Scientist: The target is the RRM domain of human probable RNA-binding protein 19: HTVKLRGAPFNVTEKNVMEFLAPLKPVAIRIVRNAHGNKTGYIFVDFSNEEEVKQALKCNREYMGGRYIEVFREKN

The starting design is a nanobody: QLQLVESGGGLVQAGGSLRLSCTASGSTSPMGWFRQGPGKEREFVAYISRDGDSTYYADSVKGRFTISRDNAKNTLYLQMNSLKSEDTAVYYCAAKSLEYPAGQVWGKGTRVTVSS

Modelled complex:
Amino acid sequence: HTVKLRGAPFNVTEKNVMEFLAPLKPVAIRIVRNAHGNKTGYIFVDFSNEEEVKQALKCNREYMGGRYIEVFREKN
Amino acid sequence: QLQLVESGGGLVQAGGSLRLSCTASGSTSPMGWFRQGPGKEREFVAYISRDGDSTYYADSVKGRFTISRDNAKNTLYLQMNSLKSEDTAVYYCAAKSLEYPAGQVWGKGTRVTVSS
Repeated sequence: HTVKLRGAPFNVTEKNVMEFLAPLKPVAIRIVRNAHGNKTGYIFVDFSNEEEVKQALKCNREYMGGRYIEVFREKN
Repeated sequence: QLQLVESGGGLVQAGGSLRLSCTASGSTSPMGWFRQGPGKEREFVAYISRDGDSTYYADSVKGRFTISRDNAKNTLYLQMNSLKSEDTAVYYCAAKSLEYPAGQVWGKGTRVTVSS
């Protein structure tokens, strides 16, 4: 039960992700880095059930700080 | 069910100041201000975290605008100083609820007109 966030700010933290997805309760937050260790703007967020995924999709095209964020369903 | 009501807009001369307010009907997580100028798309202005310890500003307003919040009053503020004609827009409050459903909620906006 995973979603992918795209467009996250360079300095994103897990706190930023939690606030963006309020009131949801992620099981895990995985901030993607490239081979050079730089954040890519992609984040995978794992939930315990499909209802939380459906709620997360409602945050599509909303802002995290000053950044416009897209939210996609991710299988696996 | 979360409702946001903006106030404080009006006509002001360039170089002047205005303070916008946004009252929420309940507790909120992060909040922000956006604006839409004549013939333009809506753009980000400022953002503040739930506890107020993180703020972000669009480059066009840095040093002139200050975002703040009073969680006891469920109120978000935008202090706008050194106003320019390019700041003319409808200003919208946005917030995330602490209750389901997830998603950002918008106010109806308050109009700011900066005359030269």

With each chain numbered sequentially, how does the nanobody sit?

Colleague: The structures and binding effects are computed, not measured, and may be mistaken. The binder's Phe34, Phe44, Tyr47 and Tyr56 cover the target's strand and loop at Tyr63, Gly65 and Gly66. Its Pro30 and Arg50 meet Glu19 on a target helix, while its Asp51 and Asp53 pair with Lys15 there. Binder Lys96 reaches target Phe20 and Glu62, and binder Gln104 also meets that glutamate. The binder's Tyr100 and Ala102 rest against target Leu24 and Gln55.

Scientist: Taking that as the parent, is Y100G with Q104N predicted to be an improvement?

Colleague: Yes, an improvement, and it becomes the parent. Glycine gives up tyrosine's packing on target Pro23, Leu24 and Gln55 and its hydrogen bond to Glu52. Asparagine keeps glutamine's contacts with target Glu62. Binder Tyr47 and Tyr56 gain packing on target Met64 and Gly66, respectively. Smaller residues may let the binder settle better, but neither substitution can be credited alone.

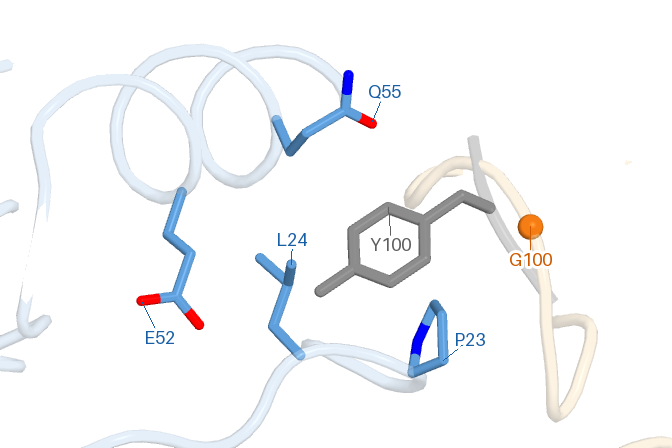
Y100G beside target Pro23, Leu24, Glu52 and Gln55, with the old residue gray, the new orange and the target blue. Only one of the repeated predictions is pictured each time, with dashes for its possible hydrogen bonds; the text follows the consensus of the predictions, so the two can differ.

Scientist: Is the variant with D51G and N104S a better binder than the parent?

Colleague: No, it is predicted to be poorer. Binder Ser104 trades packing on target Glu62 for another hydrogen bond. Removing binder Asp51 relieves a like-charge approach to target Glu19 but sacrifices the salt bridge to Lys15. Either loss could matter.

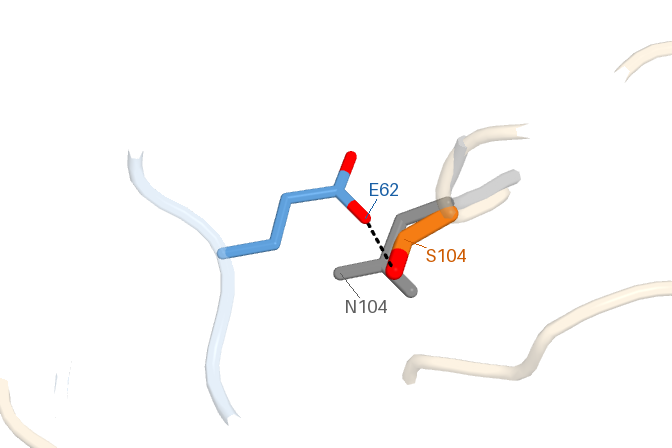
N104S beside target Glu62.

Scientist: Is R50N an improvement or a regression?

Colleague: A predicted regression. The backbone hydrogen bond to target Glu19 survives, but binder Tyr47 comes off target Met64. Arginine may help indirectly, by positioning its neighbors.

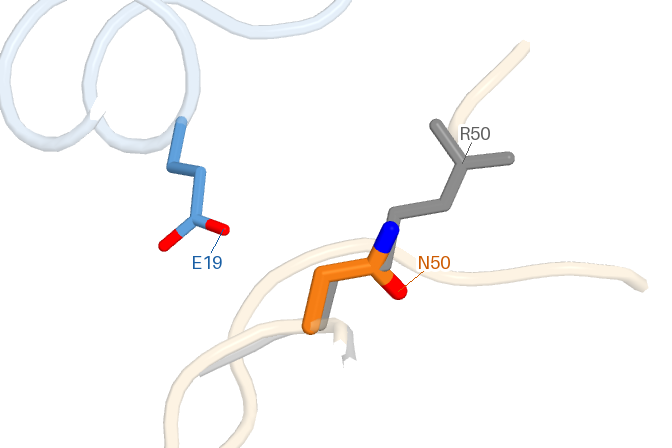
R50N beside target Glu19.

Scientist: Does A102D undermine what the parent does well?

Colleague: Yes, predicted binding falls sharply. Alanine packs against target Leu24 and Gln55, with a backbone hydrogen bond to the latter. The variant cannot be placed reliably, so it is only an inference that this snug site resists a larger, charged group.

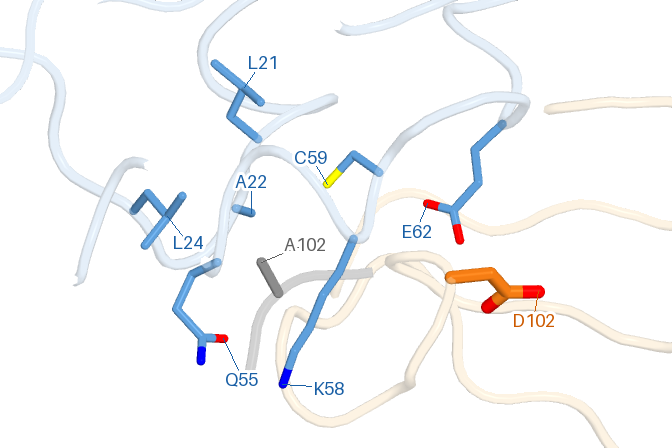
A102D laid onto the parent's pose, near target Leu24, Gln55, Lys58 and Cys59.

Scientist: Does A102S compromise binding?

Colleague: Yes, severely, in the prediction. Serine still touches target Gln55 but loses the backbone bond to it and the packing on Leu24. Even an added hydroxyl seems too bulky or polar here.

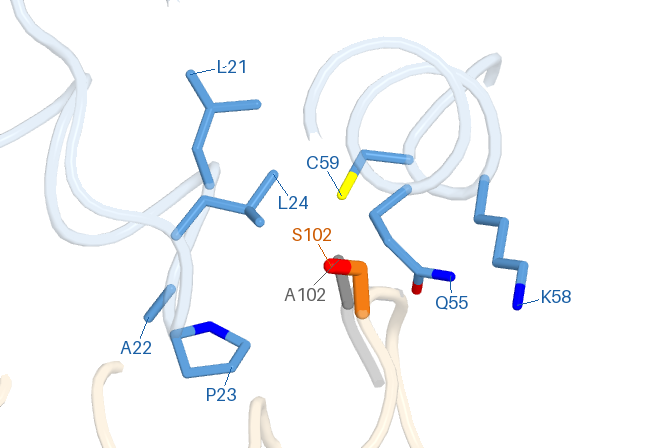
A102S near target Leu24, Gln55, Lys58 and Cys59.

Scientist: How does N104I fare against the parent?

Colleague: It is expected to fare far worse. Isoleucine keeps the backbone bond and packing with target Glu62. Binder Phe44 gains target Gly65, but binder Tyr47 and Tyr56 lose target Met64 and Gly66. A branched, nonpolar side chain may shift how the binder sits.

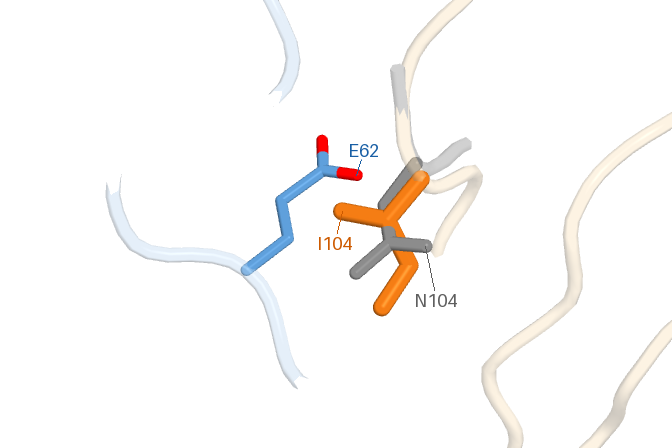
N104I beside target Glu62.

Scientist: Is K96W predicted to improve on the parent?

Colleague: No, it is a large step backward. Lysine donates a hydrogen bond to the backbone of target Phe20 and forms a salt bridge with Glu62. No dependable pose emerges for tryptophan, whose bulky, neutral ring probably cannot do both jobs.

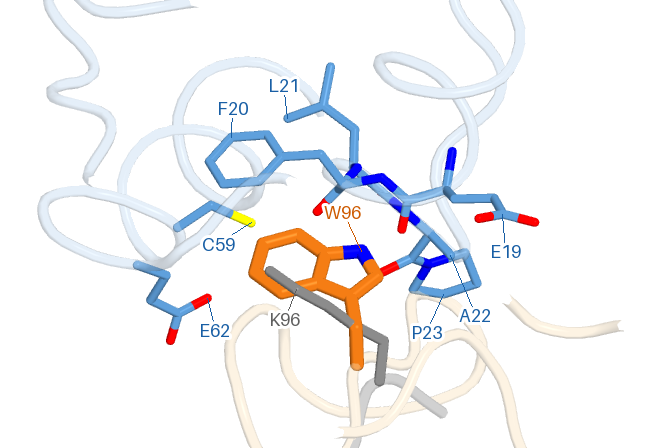
K96W laid onto the parent's pose, near target Glu19, Phe20 and Glu62.

Scientist: Does G100I make a better binder?

Colleague: No, a much poorer one, as modelled. Glycine only grazes target Pro23, and isoleucine does little more. Binder Pro101 and Tyr56 gain contacts with target Pro23 and Asn11, but binder Ala102 loses its packing on target Leu24 and its bond to Gln55. Isoleucine may force a less suitable loop shape.

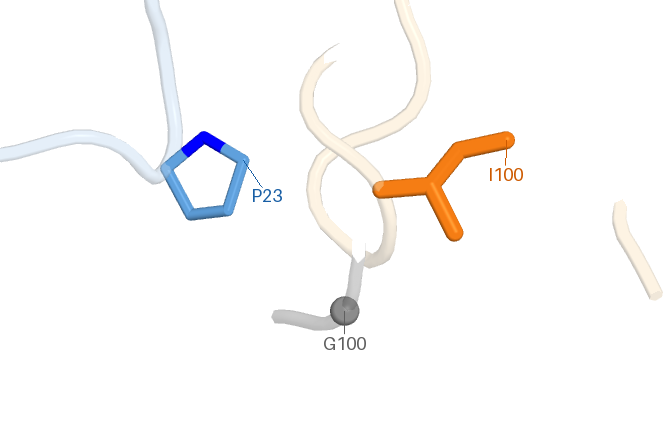
G100I beside target Pro23.

Scientist: Is N104Y a gain or a regression?

Colleague: A large computed regression. Tyrosine retains the contacts with target Glu62 and adds a hydrogen bond to the backbone of Tyr63, while binder Tyr47 loses target Met64. As with isoleucine, a larger residue here may disturb packing elsewhere.

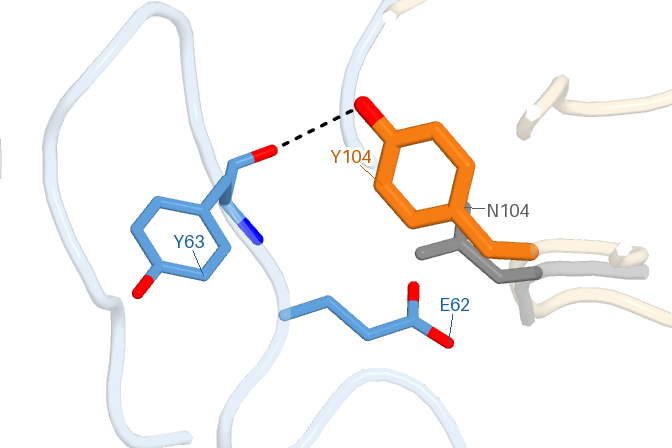
N104Y beside target Glu62 and Tyr63.

Scientist: Do P30R and N104S together undermine the parent's binding?

Colleague: Yes, the predicted loss is large. Proline's packing on target Glu19 gives way to arginine contacts with Phe20 and the Tyr63 backbone. Serine again swaps packing for a hydrogen bond at target Glu62. Binder Tyr47 gains a bond to target Gly65's backbone, while binder Tyr56 leaves target Gly66. The two substitutions' effects cannot be separated.

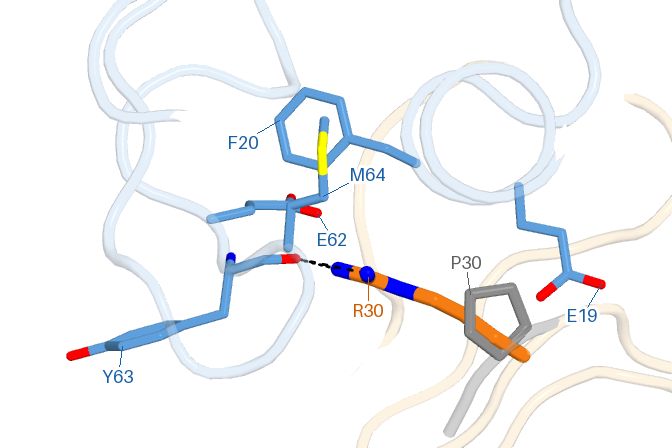
P30R near target Glu19, Phe20 and Tyr63.

Scientist: Does P30K alone compromise binding?

Colleague: Yes, modelled binding is far weaker. Lysine keeps proline's contact with target Glu19 and bonds to the Tyr63 backbone, yet binder Tyr56 again loses target Gly66. Proline's compact rigidity may matter more than an extra bond.

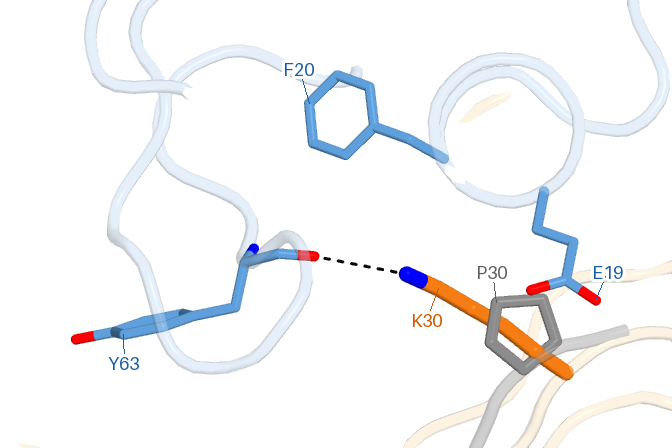
P30K near target Glu19, Phe20 and Tyr63.

Scientist: How does E99S fare?

Colleague: About equally in the prediction, so the parent keeps Glu99. Both residues merely brush target Pro23, suggesting that this side chain contributes little.

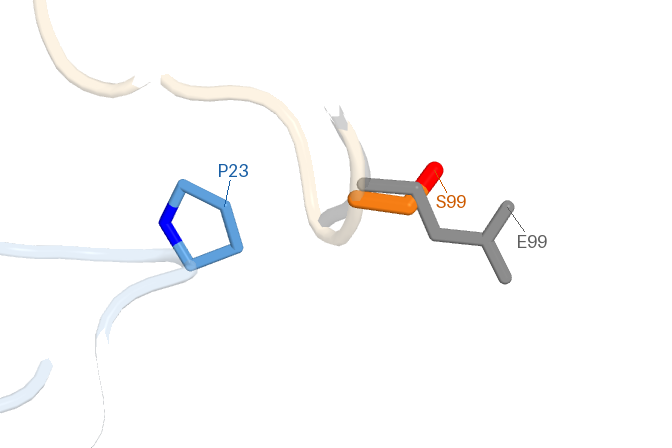
E99S beside target Pro23.

Scientist: Is K96M expected to be an improvement?

Colleague: No, a major step backward, with no trustworthy pose. Methionine resembles lysine in shape but lacks the charged tip that engages target Phe20 and Glu62. Together with tryptophan's result, this points to that tip as the important feature.

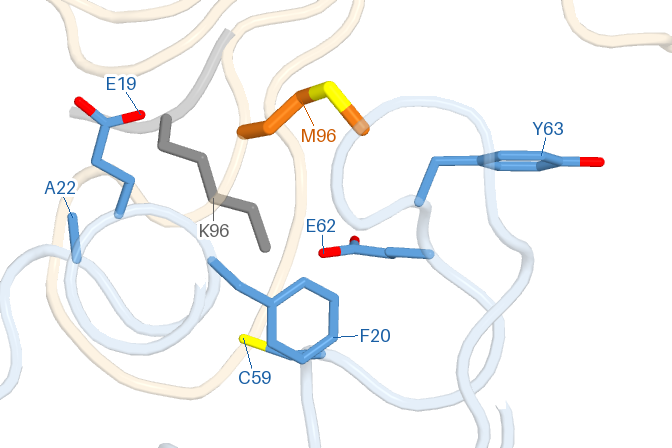
K96M laid onto the parent's pose, near target Phe20, Glu62 and Tyr63.

Scientist: Is the S97G version a better binder?

Colleague: Yes, it is predicted to be better, and it becomes the parent. Serine and glycine both just skim target Ala22 and Pro23, so contacts do not explain the gain. Glycine may ease the backbone geometry beside binder Lys96.

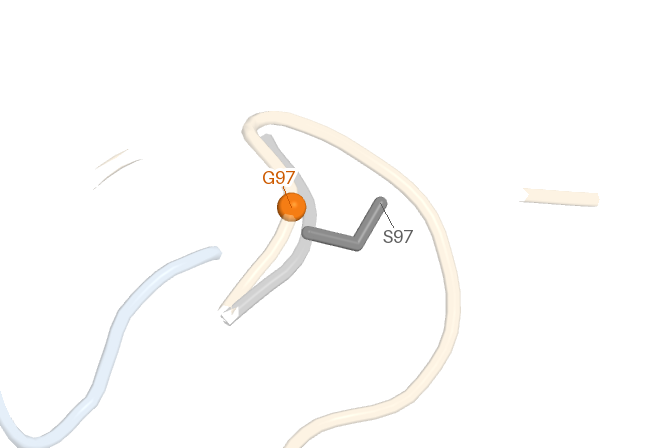
S97G in the binder, with no target residue close enough to draw.

Scientist: Is P30A with G103R an improvement or a regression?

Colleague: A steep predicted regression. Alanine largely loses proline's contact with target Glu19. Arginine packs against target Lys58 and Glu62, which glycine hardly touches. Binder Tyr56 trades target Gly66 for Asn11, and binder Ala102 loses target Gln55. Either substitution could be displacing the binder.

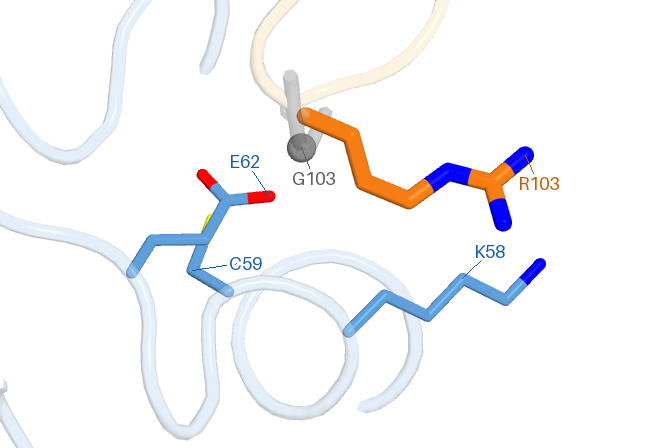
G103R near target Lys58, Cys59 and Glu62.

Scientist: Does P30N with G97S undermine the parent?

Colleague: Yes, computed binding is much worse. Asparagine still lies against target Glu19 and serine remains peripheral, but binder Arg50 loses its backbone bond to that glutamate. Restoring serine undoes the earlier gain, and the size of the drop suggests that replacing proline costs something too.

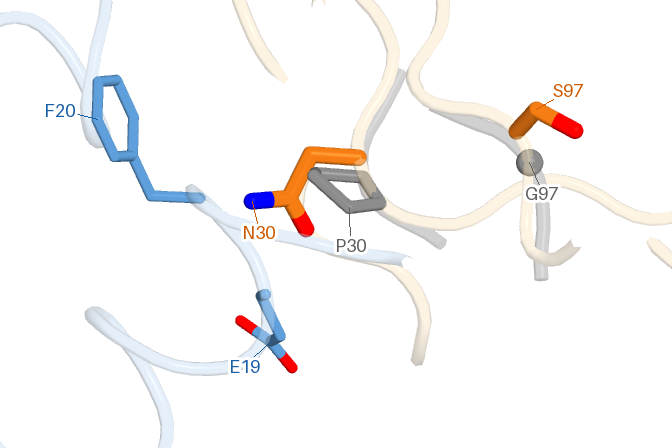
P30N and G97S with target Glu19 and Phe20.

Scientist: Do E99R and P101L compromise binding?

Colleague: Yes, heavily, according to the prediction. Both original residues lightly touch target Pro23, and the proline also brushes Gln55. The variant's placement is uncertain, so contacts offer no explanation, though losing proline could reshape the loop.

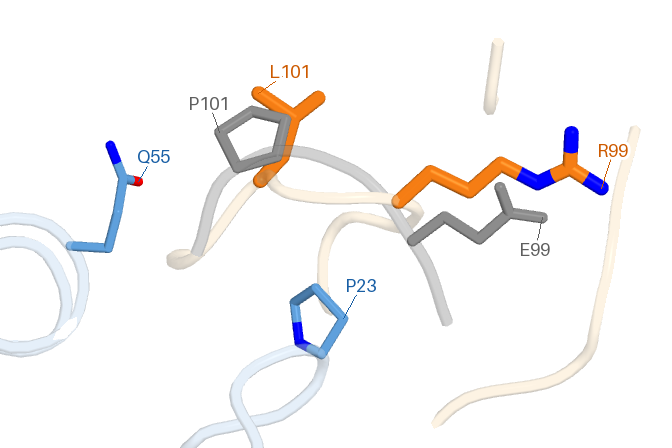
P101L and E99R with target Pro23 and Gln55.

Scientist: How does Y56D with G100S fare?

Colleague: It is predicted to fare far worse, without a reliable pose. Aspartate removes the ring covering target Gly65 and Gly66, and serine may restrict the binder's loop near target Pro23. Either could be responsible.

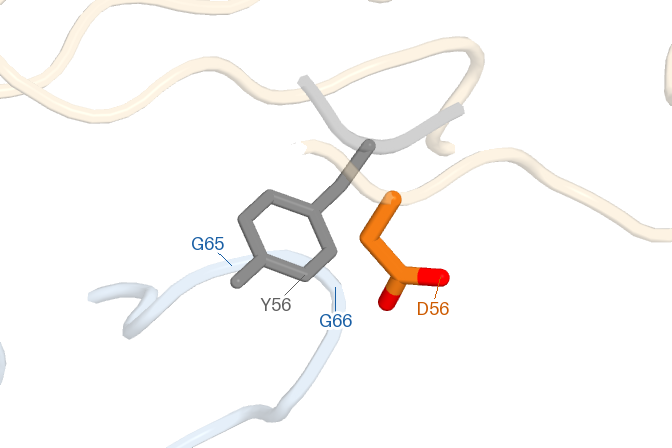
Y56D beside target Gly65 and Gly66.

Scientist: Which design comes out best overall?

Colleague: The one carrying S97G, Y100G and Q104N. It is predicted to bind better than the start, with moderate confidence in its interface. Its sequence is: QLQLVESGGGLVQAGGSLRLSCTASGSTSPMGWFRQGPGKEREFVAYISRDGDSTYYADSVKGRFTISRDNAKNTLYLQMNSLKSEDTAVYYCAAKGLEGPAGNVWGKGTRVTVSS

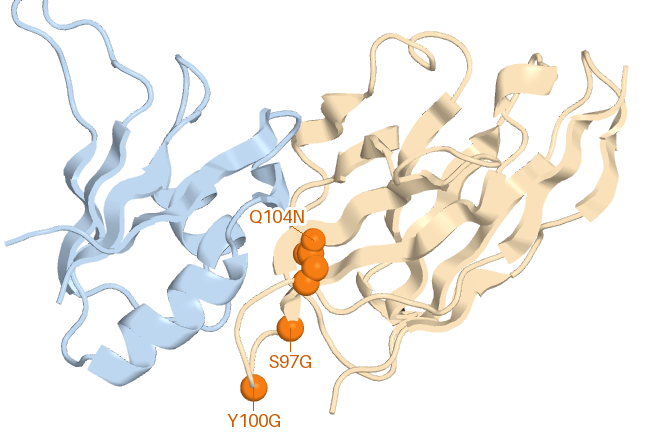
The final complex, with the target pale blue, the binder pale orange and the changed side chains as orange spheres.

Scientist: What does this target want from a binder?

Colleague: The predictions favor a positively charged Lys96 for target Phe20 and Glu62, and a small, nonpolar Ala102 against target Leu24 and Gln55. They prefer a compact binder Pro30 at target Glu19, arginine over asparagine at binder position 50, and a modest, polar Asn104 at target Glu62. Glycine suits binder positions 97 and 100, probably through loop shape.

The best design also keeps its aromatic Phe34, Phe44, Tyr47 and Tyr56 over target Tyr63 through Gly66, and its acidic Asp51 and Asp53 beside target Lys15, although no variant isolates their contributions.

In the binder, the predictions argue against neutralizing position 96, adding polarity at 102, replacing Pro30, or putting bulky side chains at 100 or 104. A new local contact often comes with lost packing elsewhere, so judge each substitution across the whole interface.